# Changing a minibinder against SpoIIAA-like

The target is SpoIIAA-like, from Pontibacter.

Target sequence: MVTPIPAATHDTPMREFKSATGKTYLTISHDKKNRWIYNNWTGYVSTDNVKVGSTSFLEVLQQTGCAFTLIDNRELVGPWDQSLEWIKNEWVPAAKKVGLRFYAHVVNKDTFAEAAALQMQDFVKGEFEMRVFYSMPDAQEWLQQQMSVPI

Starting binder sequence: QQRRRRRQQRQEEELVEELMLSAAKNGMTPRDLKKALTKLKKKVKSEHVKQQIDHQIKALEKIIRRRQQ

A model of the two together, with the target as the first chain:
């Protein structure tokens, strides 16, 4: 038997968030094999959804002590740029404080998600390492390389 | 009457959400989505939803402009 490529363990997520219409808009998982926190944002989200989900993400970072994160926004629809002021002023300082160090952010080109991610990348400079990627393998490889470098 | 306005707003917010989800599923270009949002703005009554649509159109215009560079 050809050895199957080991899949990231996608057990039941630690957290799952549903919109008022019952659609899942965020799952948060601790990928223990790869040693990162995985966020998957999907569908259409409001600014309240961003705040609720991102606050819970801080709690997960604090509970796990994990410094490496992978944010999958390829299925995120609609703009989240109205959340950027709150993210800059509240979320980013809190994330740094709880020990976040590496934030890989995956988007598709020419989307609302890309536009907002590029703005976020600009104001994160000096707080923690954030990079925008257009493929999951590139983002995963970057995180793995950061884990190989002594702190 | 306040309940009526809140129900109208929620219904119109759902129309915007459905348009955005459909646009993503069907691979609509930013220009086509802008046109669709402009048409939807004319149909909705809630000022809150009109403002939401205006913001989305402005965000699309930045994406369109960036692609033209």
């Amino acid at each position: 038997m050809v050895t199957p490529i080991p899949a990231a363990t996608h057990d039941t997520p630690m957290r799952e968030f549903k919109s008022a219409t019952g659609k899942t808009y965020l799952t948060i998982s601790h990928d223990k094999k790869n040693r990162w926190i995985y966020n998957n944002w999907t569908g259409y989200v409001s600014t309240d959804n961003v705040k609720v989900g991102s606050t819970s993400f801080l709690e997960v970072l604090q509970q796990t002590g994990c410094a490496f994160t992978l944010i999958d926004n390829r299925e995120l629809v609609g703009p989240w740029d109205q959340s950027l002021e709150w993210i800059k002023n509240e979320w980013v300082p809190a994330a740094k404080k709880v020990g976040l160090r590496f934030y890989a952010h995956v988007v598709n080109k020419d989307t609302f998600a890309e536009a907002a991610a590029l703005q976020m990348q600009d104001f994160v400079k000096g707080e923690f390492e954030m990079r925008v990627f257009y493929s999951m393998p590139d983002a995963q490889e970057w995180l793995q390389q950061q884990m190989s470098v002594p702190i | 009457q306040q309940r009526r306005r809140r129900r109208q707003q929620r219904q119109e917010e759902e129309l915007v959400e459905e348009l955005m989800l459909s646009a993503a599923k069907n691979g609509m270009t930013p220009r086509d989505l802008k046109k669709a949002l402009t048409k939807l703005k004319k149909k909705v009554k809630s000022e809150h939803v009109k403002q939401q649509i205006d913001h989305q159109i402005k965000a699309l215009e930045k994406i369109i402009r960036r692609r033209q560079q």

The structures and binding effects described here are inferred by computation, not observed in experiments.

## M20S/I63V

In the binder's first helix, M20 rests against the target's Y44 and F112. In its third helix, I63 lies against the target's D110, T111 and F112. Taken as a pair, M20S/I63V appears in the prediction to disfavor binding strongly. The mutant cannot be placed reliably on the target. Both changes shorten side chains around F112 and may leave its ring poorly covered, though their effects cannot be separated.

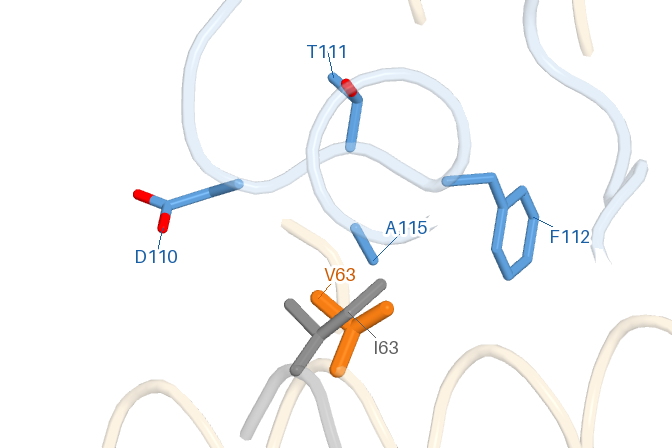
I63V beside the target's D110, T111, F112 and A115, with the old side chain gray, the new one orange and target residues blue. Dashes in these pictures mark polar contacts in a single prediction; the text counts only contacts that most of the models share.

## R67H

R67, near the end of helix 3, leans on the target's D110 and forms a salt bridge with it. The predicted grip of the R67H mutant loosens. Its bound position is uncertain. Histidine is shorter than arginine and mostly uncharged, so its ring may suit this spot poorly while offering little attraction to the aspartate.

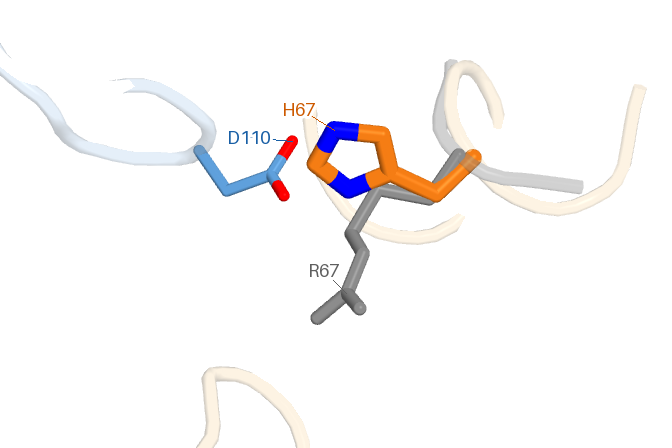
R67H overlaid on the earlier design's pose, with the target's D110.

## L21I

L21, in helix 1, sits against the target's G43 and V77. L21I leaves the modelled hold tighter than that of the starting design, and this mutant becomes the running best. I21 only grazes the target's K23 and V77, but the binder's M20 now reaches G78 and its I63 reaches A115. Isoleucine branches closer to the backbone than leucine, which may let the surrounding interface settle more snugly.

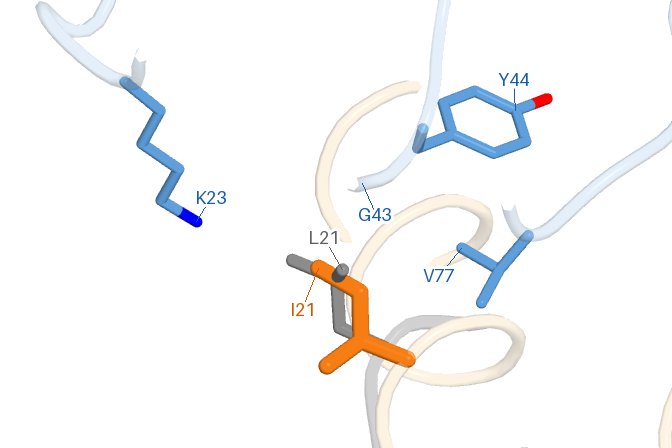
L21I with the target's K23, G43, Y44 and V77.

## L60F/R66F

Both positions are in helix 3, where L60 meets the target's F112 and R66 just brushes its A115. The computed effect of L60F/R66F on binding is strongly negative. No dependable complex emerges. A rigid ring at 60 could crowd F112, although the change at 66 may also contribute.

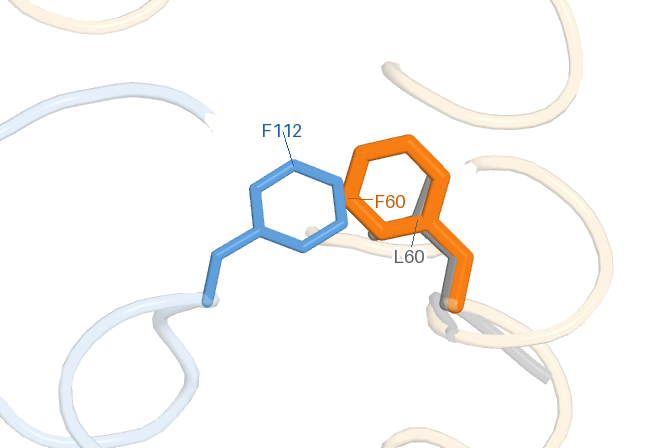
L60F overlaid on the earlier design's pose, with the target's F112.

## A59L/R67A

A59, in helix 3, touches the target's F112. R67 pairs with the target's D110 but also lies near its like-charged K109. Carrying A59L/R67A, the design is predicted to be a much stronger binder than the running best, and both changes are kept.

L59 extends across the target's P79, D81 and F112. A67 makes only faint contact with D110, and the binder's H55 slips away from Q82. Leucine plausibly fills space that alanine leaves empty, while removing arginine may relieve repulsion from K109. Neither change can be credited alone, but the design evidently manages without the D110 salt bridge.

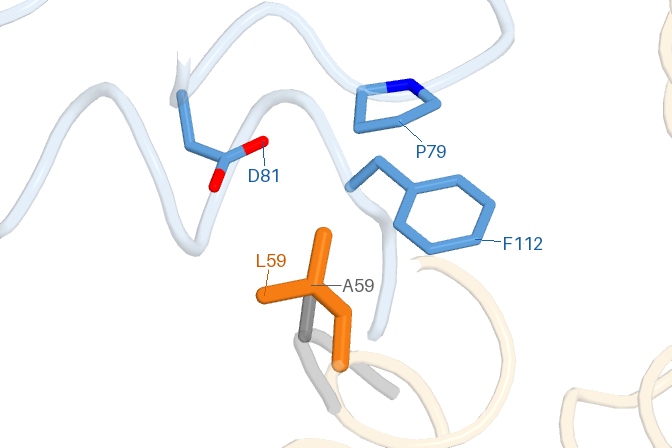
A59L with the target's P79, D81 and F112.

## E17I

In the running best, E17 of helix 1 forms a salt bridge with the target's K23 and lies along its Y44. If E17I were made, binding would be expected to be badly compromised. I17 still touches Y44 but cannot pair with the lysine. The binder's Q56 gains contact with F112, while its M20 loses G78. The likely lesson is that nonpolar contact cannot replace a negative charge here.

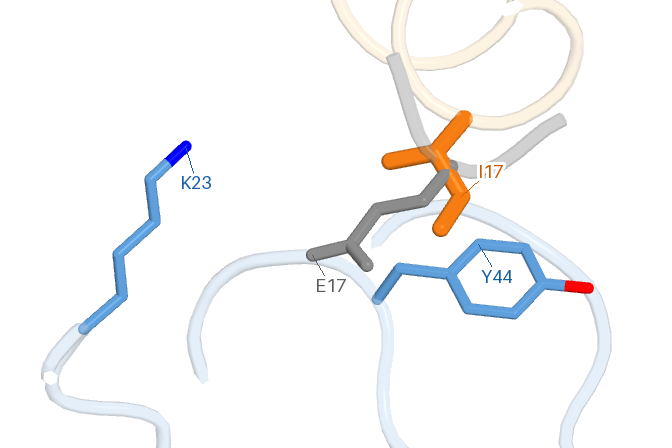
E17I with the target's K23 and Y44.

## P30K/Q56G

P30, in helix 2, skims the target's D110. Q56, in helix 3, hydrogen bonds to the target's Y44 and rests on its P79. Taken together, P30K/Q56G appears to disfavor binding in the model.

K30 settles against D110 and hydrogen bonds to its backbone, and the binder's H55 regains Q82. G56, however, retains only a light touch on F112, and the binder's M20, L33 and I63 lose G78, F112 and A115, respectively. Glycine removes the Y44 hydrogen bond and tends to destabilize helices, which may outweigh anything the lysine adds.

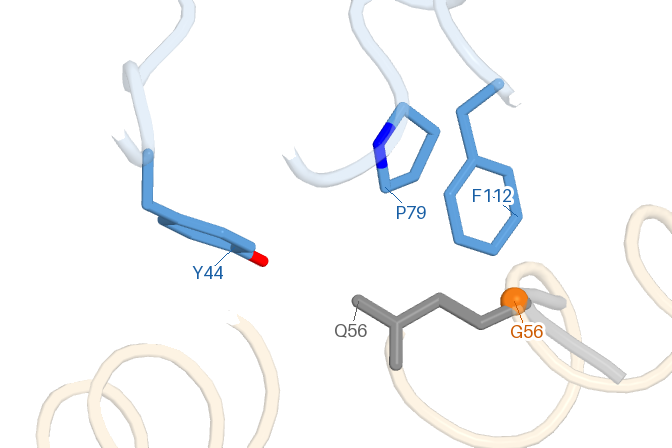
Q56G with the target's Y44, P79 and F112.

## E17M

This change again replaces the glutamate that pairs with the target's K23 and flanks Y44. The computed grip of the E17M mutant loosens sharply. The prediction finds no convincing placement for it. Methionine is flexible and unbranched, yet fares poorly just as isoleucine does, pointing to the lost charge as the shared cause.

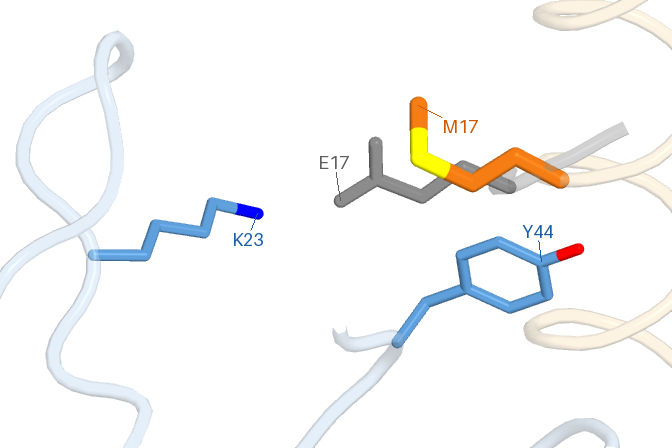
E17M with the target's K23 and Y44.

## E17Q/A67D

E17 contacts the target's K23 and Y44, while A67 sits at the fringe of its D110. E17Q/A67D leaves the predicted hold far looser than the running best's. How the mutant would dock is unclear. Glutamine keeps glutamate's shape without its charge, consistent with the other losses at 17, but D67 could also repel D110.

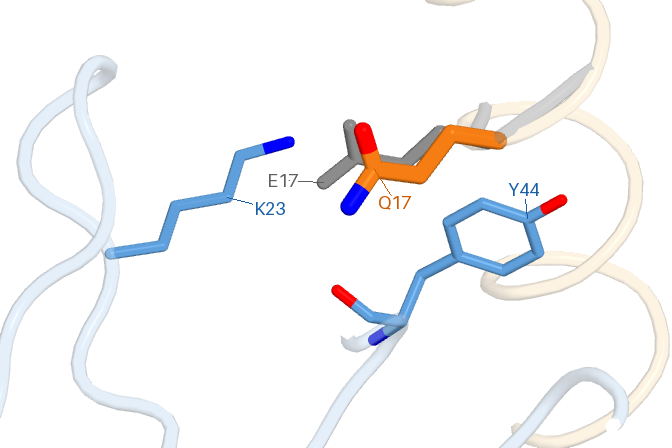
E17Q overlaid on the earlier design's pose, with the target's K23 and Y44.

## L60M/A67K

L60 presses against the target's F112, and A67 lightly touches its D110. The modelled effect of L60M/A67K on binding is heavily negative. There is no trustworthy bound structure to inspect. Methionine may lack leucine's fit against the ring, and lysine could attract D110 or repel the target's K109, so the cause remains unresolved.

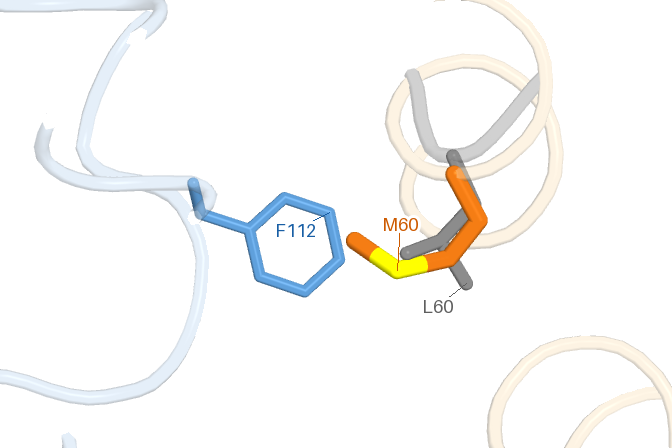
L60M overlaid on the earlier design's pose, with the target's F112.

## A24S/A67R

A24, in helix 1, lies against the target's V77, and A67 is just within reach of its D110. Carrying A24S/A67R, the design is predicted to bind about as well as the running best, which stays unchanged. S24 keeps the V77 contact, and R67 restores the salt bridge to D110. Unless the changes offset each other, that bridge adds little here, which hints that L59 drives the earlier gain from A59L/R67A.

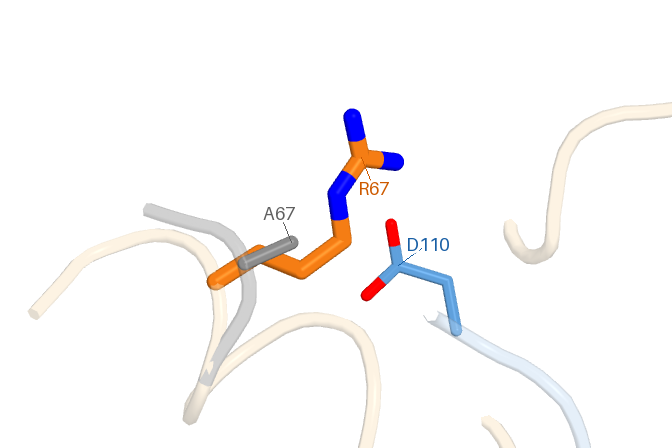
A67R with the target's D110.

## P30E/H55D

P30 borders the target's D110, while H55, in helix 3, hydrogen bonds to its D81. If P30E/H55D were made, computed binding would be severely compromised. The model cannot settle on a bound arrangement. Each change puts a negative charge near a target aspartate, so repulsion at either site is a reasonable explanation.

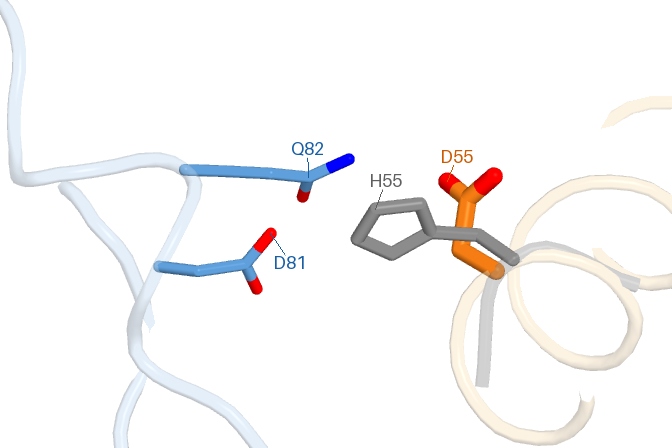
H55D overlaid on the earlier design's pose, with the target's D81 and Q82.

## I21L/L60V

I21 grazes the target's K23 and V77, and L60 sits against its F112. In combination, I21L/L60V appears to disfavor predicted binding greatly. The mutant's position on the target is unresolved. Restoring leucine at 21 undoes an earlier gain, while valine at 60 is shorter, less suited to a helix and may fall short of F112.

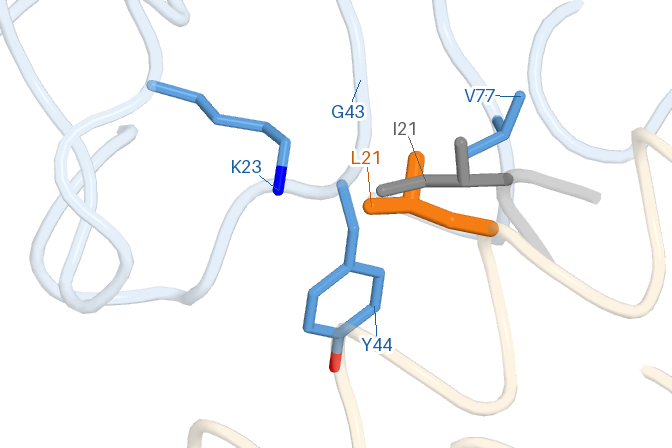
I21L with the target's K23, G43, Y44 and V77.

## P30R/L60T

P30 has only a glancing contact with the target's D110, whereas L60 lies firmly on its F112. The expected grip of the P30R/L60T mutant loosens drastically. No credible pose is found. Threonine is small and polar, probably a poor partner for the aromatic ring, although the arginine could share responsibility.

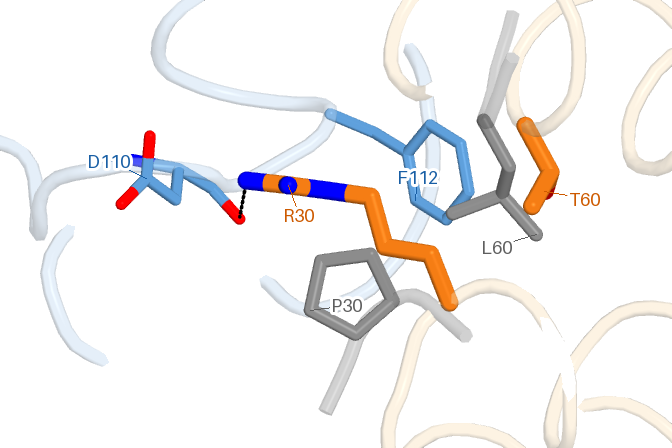
P30R/L60T with the target's D110 and F112.

## M20H/E61R

M20 now nestles among the target's Y44, V77, G78 and F112. E61, in helix 3, has no persistent contact with the target. M20H/E61R leaves the predicted hold tighter than the running best's, and both changes carry forward.

H20 keeps methionine's partners, and R61 likewise stays clear of the target. The binder's I21 moves against K23, while its A24, L33 and I63 give up V77, F112 and A115, respectively. A flat histidine ring may fit well among the aromatic side chains, or the charge reversal at 61 may act indirectly. The contacts alone do not explain the gain.

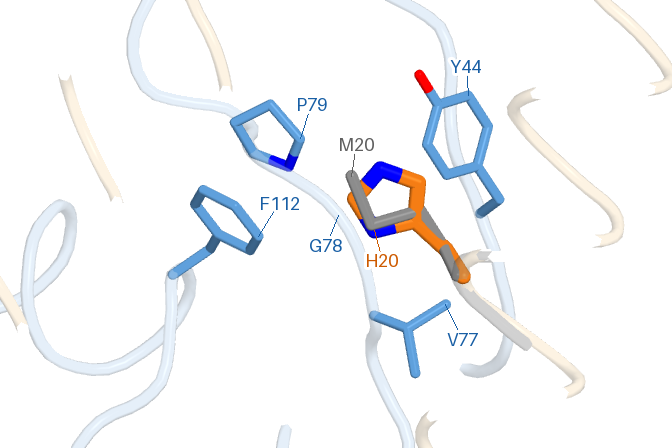
M20H with the target's Y44, V77, G78, P79 and F112.

## E18R/L60Q

E18, in helix 1, forms a salt bridge with the target's K23, and L60 contacts its F112. The predicted effect of E18R/L60Q on binding is strongly negative. R18 finds no lasting partner, and the binder's I21 also loses K23, though I63 regains A115. Q60 still meets F112. The loss could come from turning attraction to K23 into repulsion, from placing a polar amide against the ring, or from both.

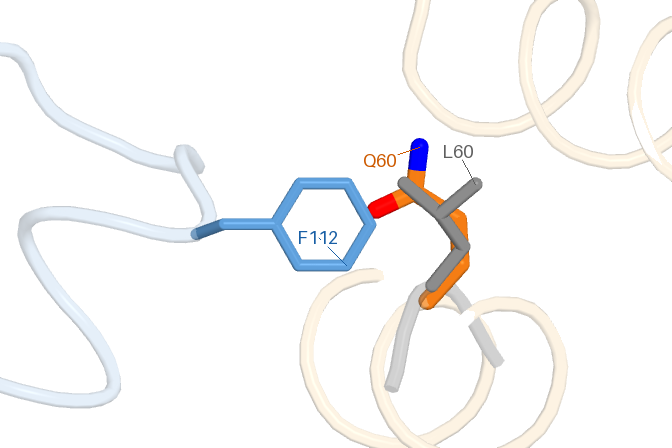
L60Q with the target's F112.

## I21T/L59Y

I21 rests on the target's K23, and L59 spans its P79, D81 and F112. Carrying I21T/L59Y, the design is expected to be a far weaker binder than the running best.

T21 disengages from the target. Y59 leaves P79, keeps D81 and F112, reaches A115 and hydrogen bonds to Q119. The binder's A24 and Q56 pick up V77 and F112, respectively, but the E18 salt bridge to K23, the H55 hydrogen bond to D81 and the H20 contact with V77 disappear. Bulky tyrosine may shift the binder out of register, and threonine may be too small to support the contacts around K23.

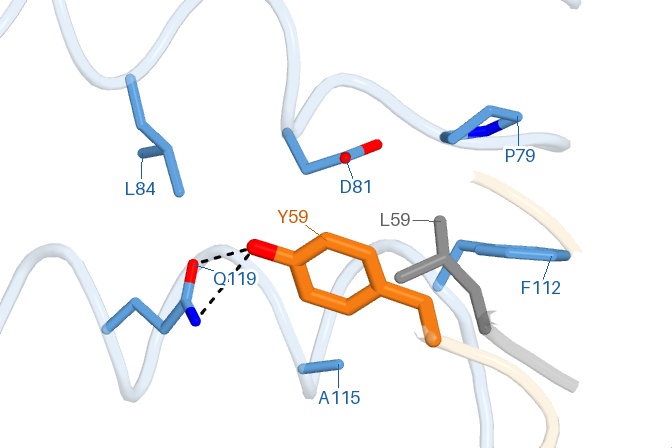
L59Y with the target's P79, D81, L84, F112, A115 and Q119.

## The final design

The best design overall carries M20H/L21I/A59L/E61R/R67A. It is predicted to bind much better than the starting design, and its interface is modelled with confidence.

Final binder sequence: QQRRRRRQQRQEEELVEELHISAAKNGMTPRDLKKALTKLKKKVKSEHVKQQIDHQIKLLRKIIRRAQQ

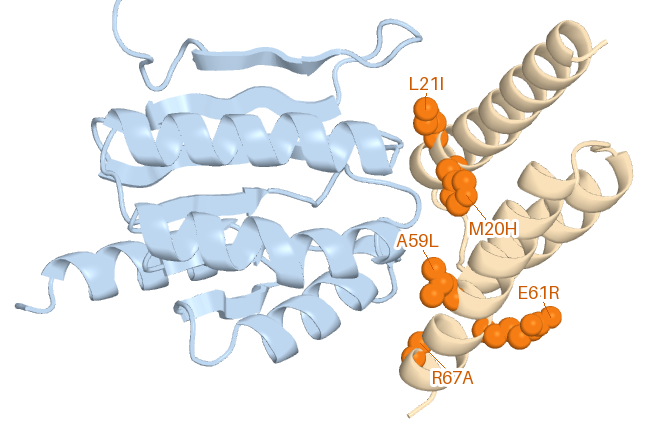
The whole final complex, with the target pale blue, the binder pale orange and side chains that differ from the start as orange spheres.

## What this target wants

The predictions favor a close, largely nonpolar fit around the target's F112, supplied by the binder's H20, L59, L60 and I63. Leucine at 59 also covers P79, and histidine at 20 reaches Y44, V77 and G78. Every mutant replacing L60 is predicted to be far worse, though each carries another change as well. Isoleucine is preferred to leucine at 21.

Around this core, the predictions favor negative charge facing the target's K23, most clearly at the binder's E17 and probably at E18. The final design also keeps hydrogen bonds from Q52 and Q56 to the target's Y44, and from H55 to its D81. A salt bridge from position 67 to D110 appears optional.

The predictions argue against removing the charge at 17 or substituting histidine for arginine at 67. Less certainly, because the changes come in pairs, they discourage shrinking the side chains at 20, 56 and 63, placing bulky aromatics at 59 or 60, and bringing acidic residues near the target's D81 or D110.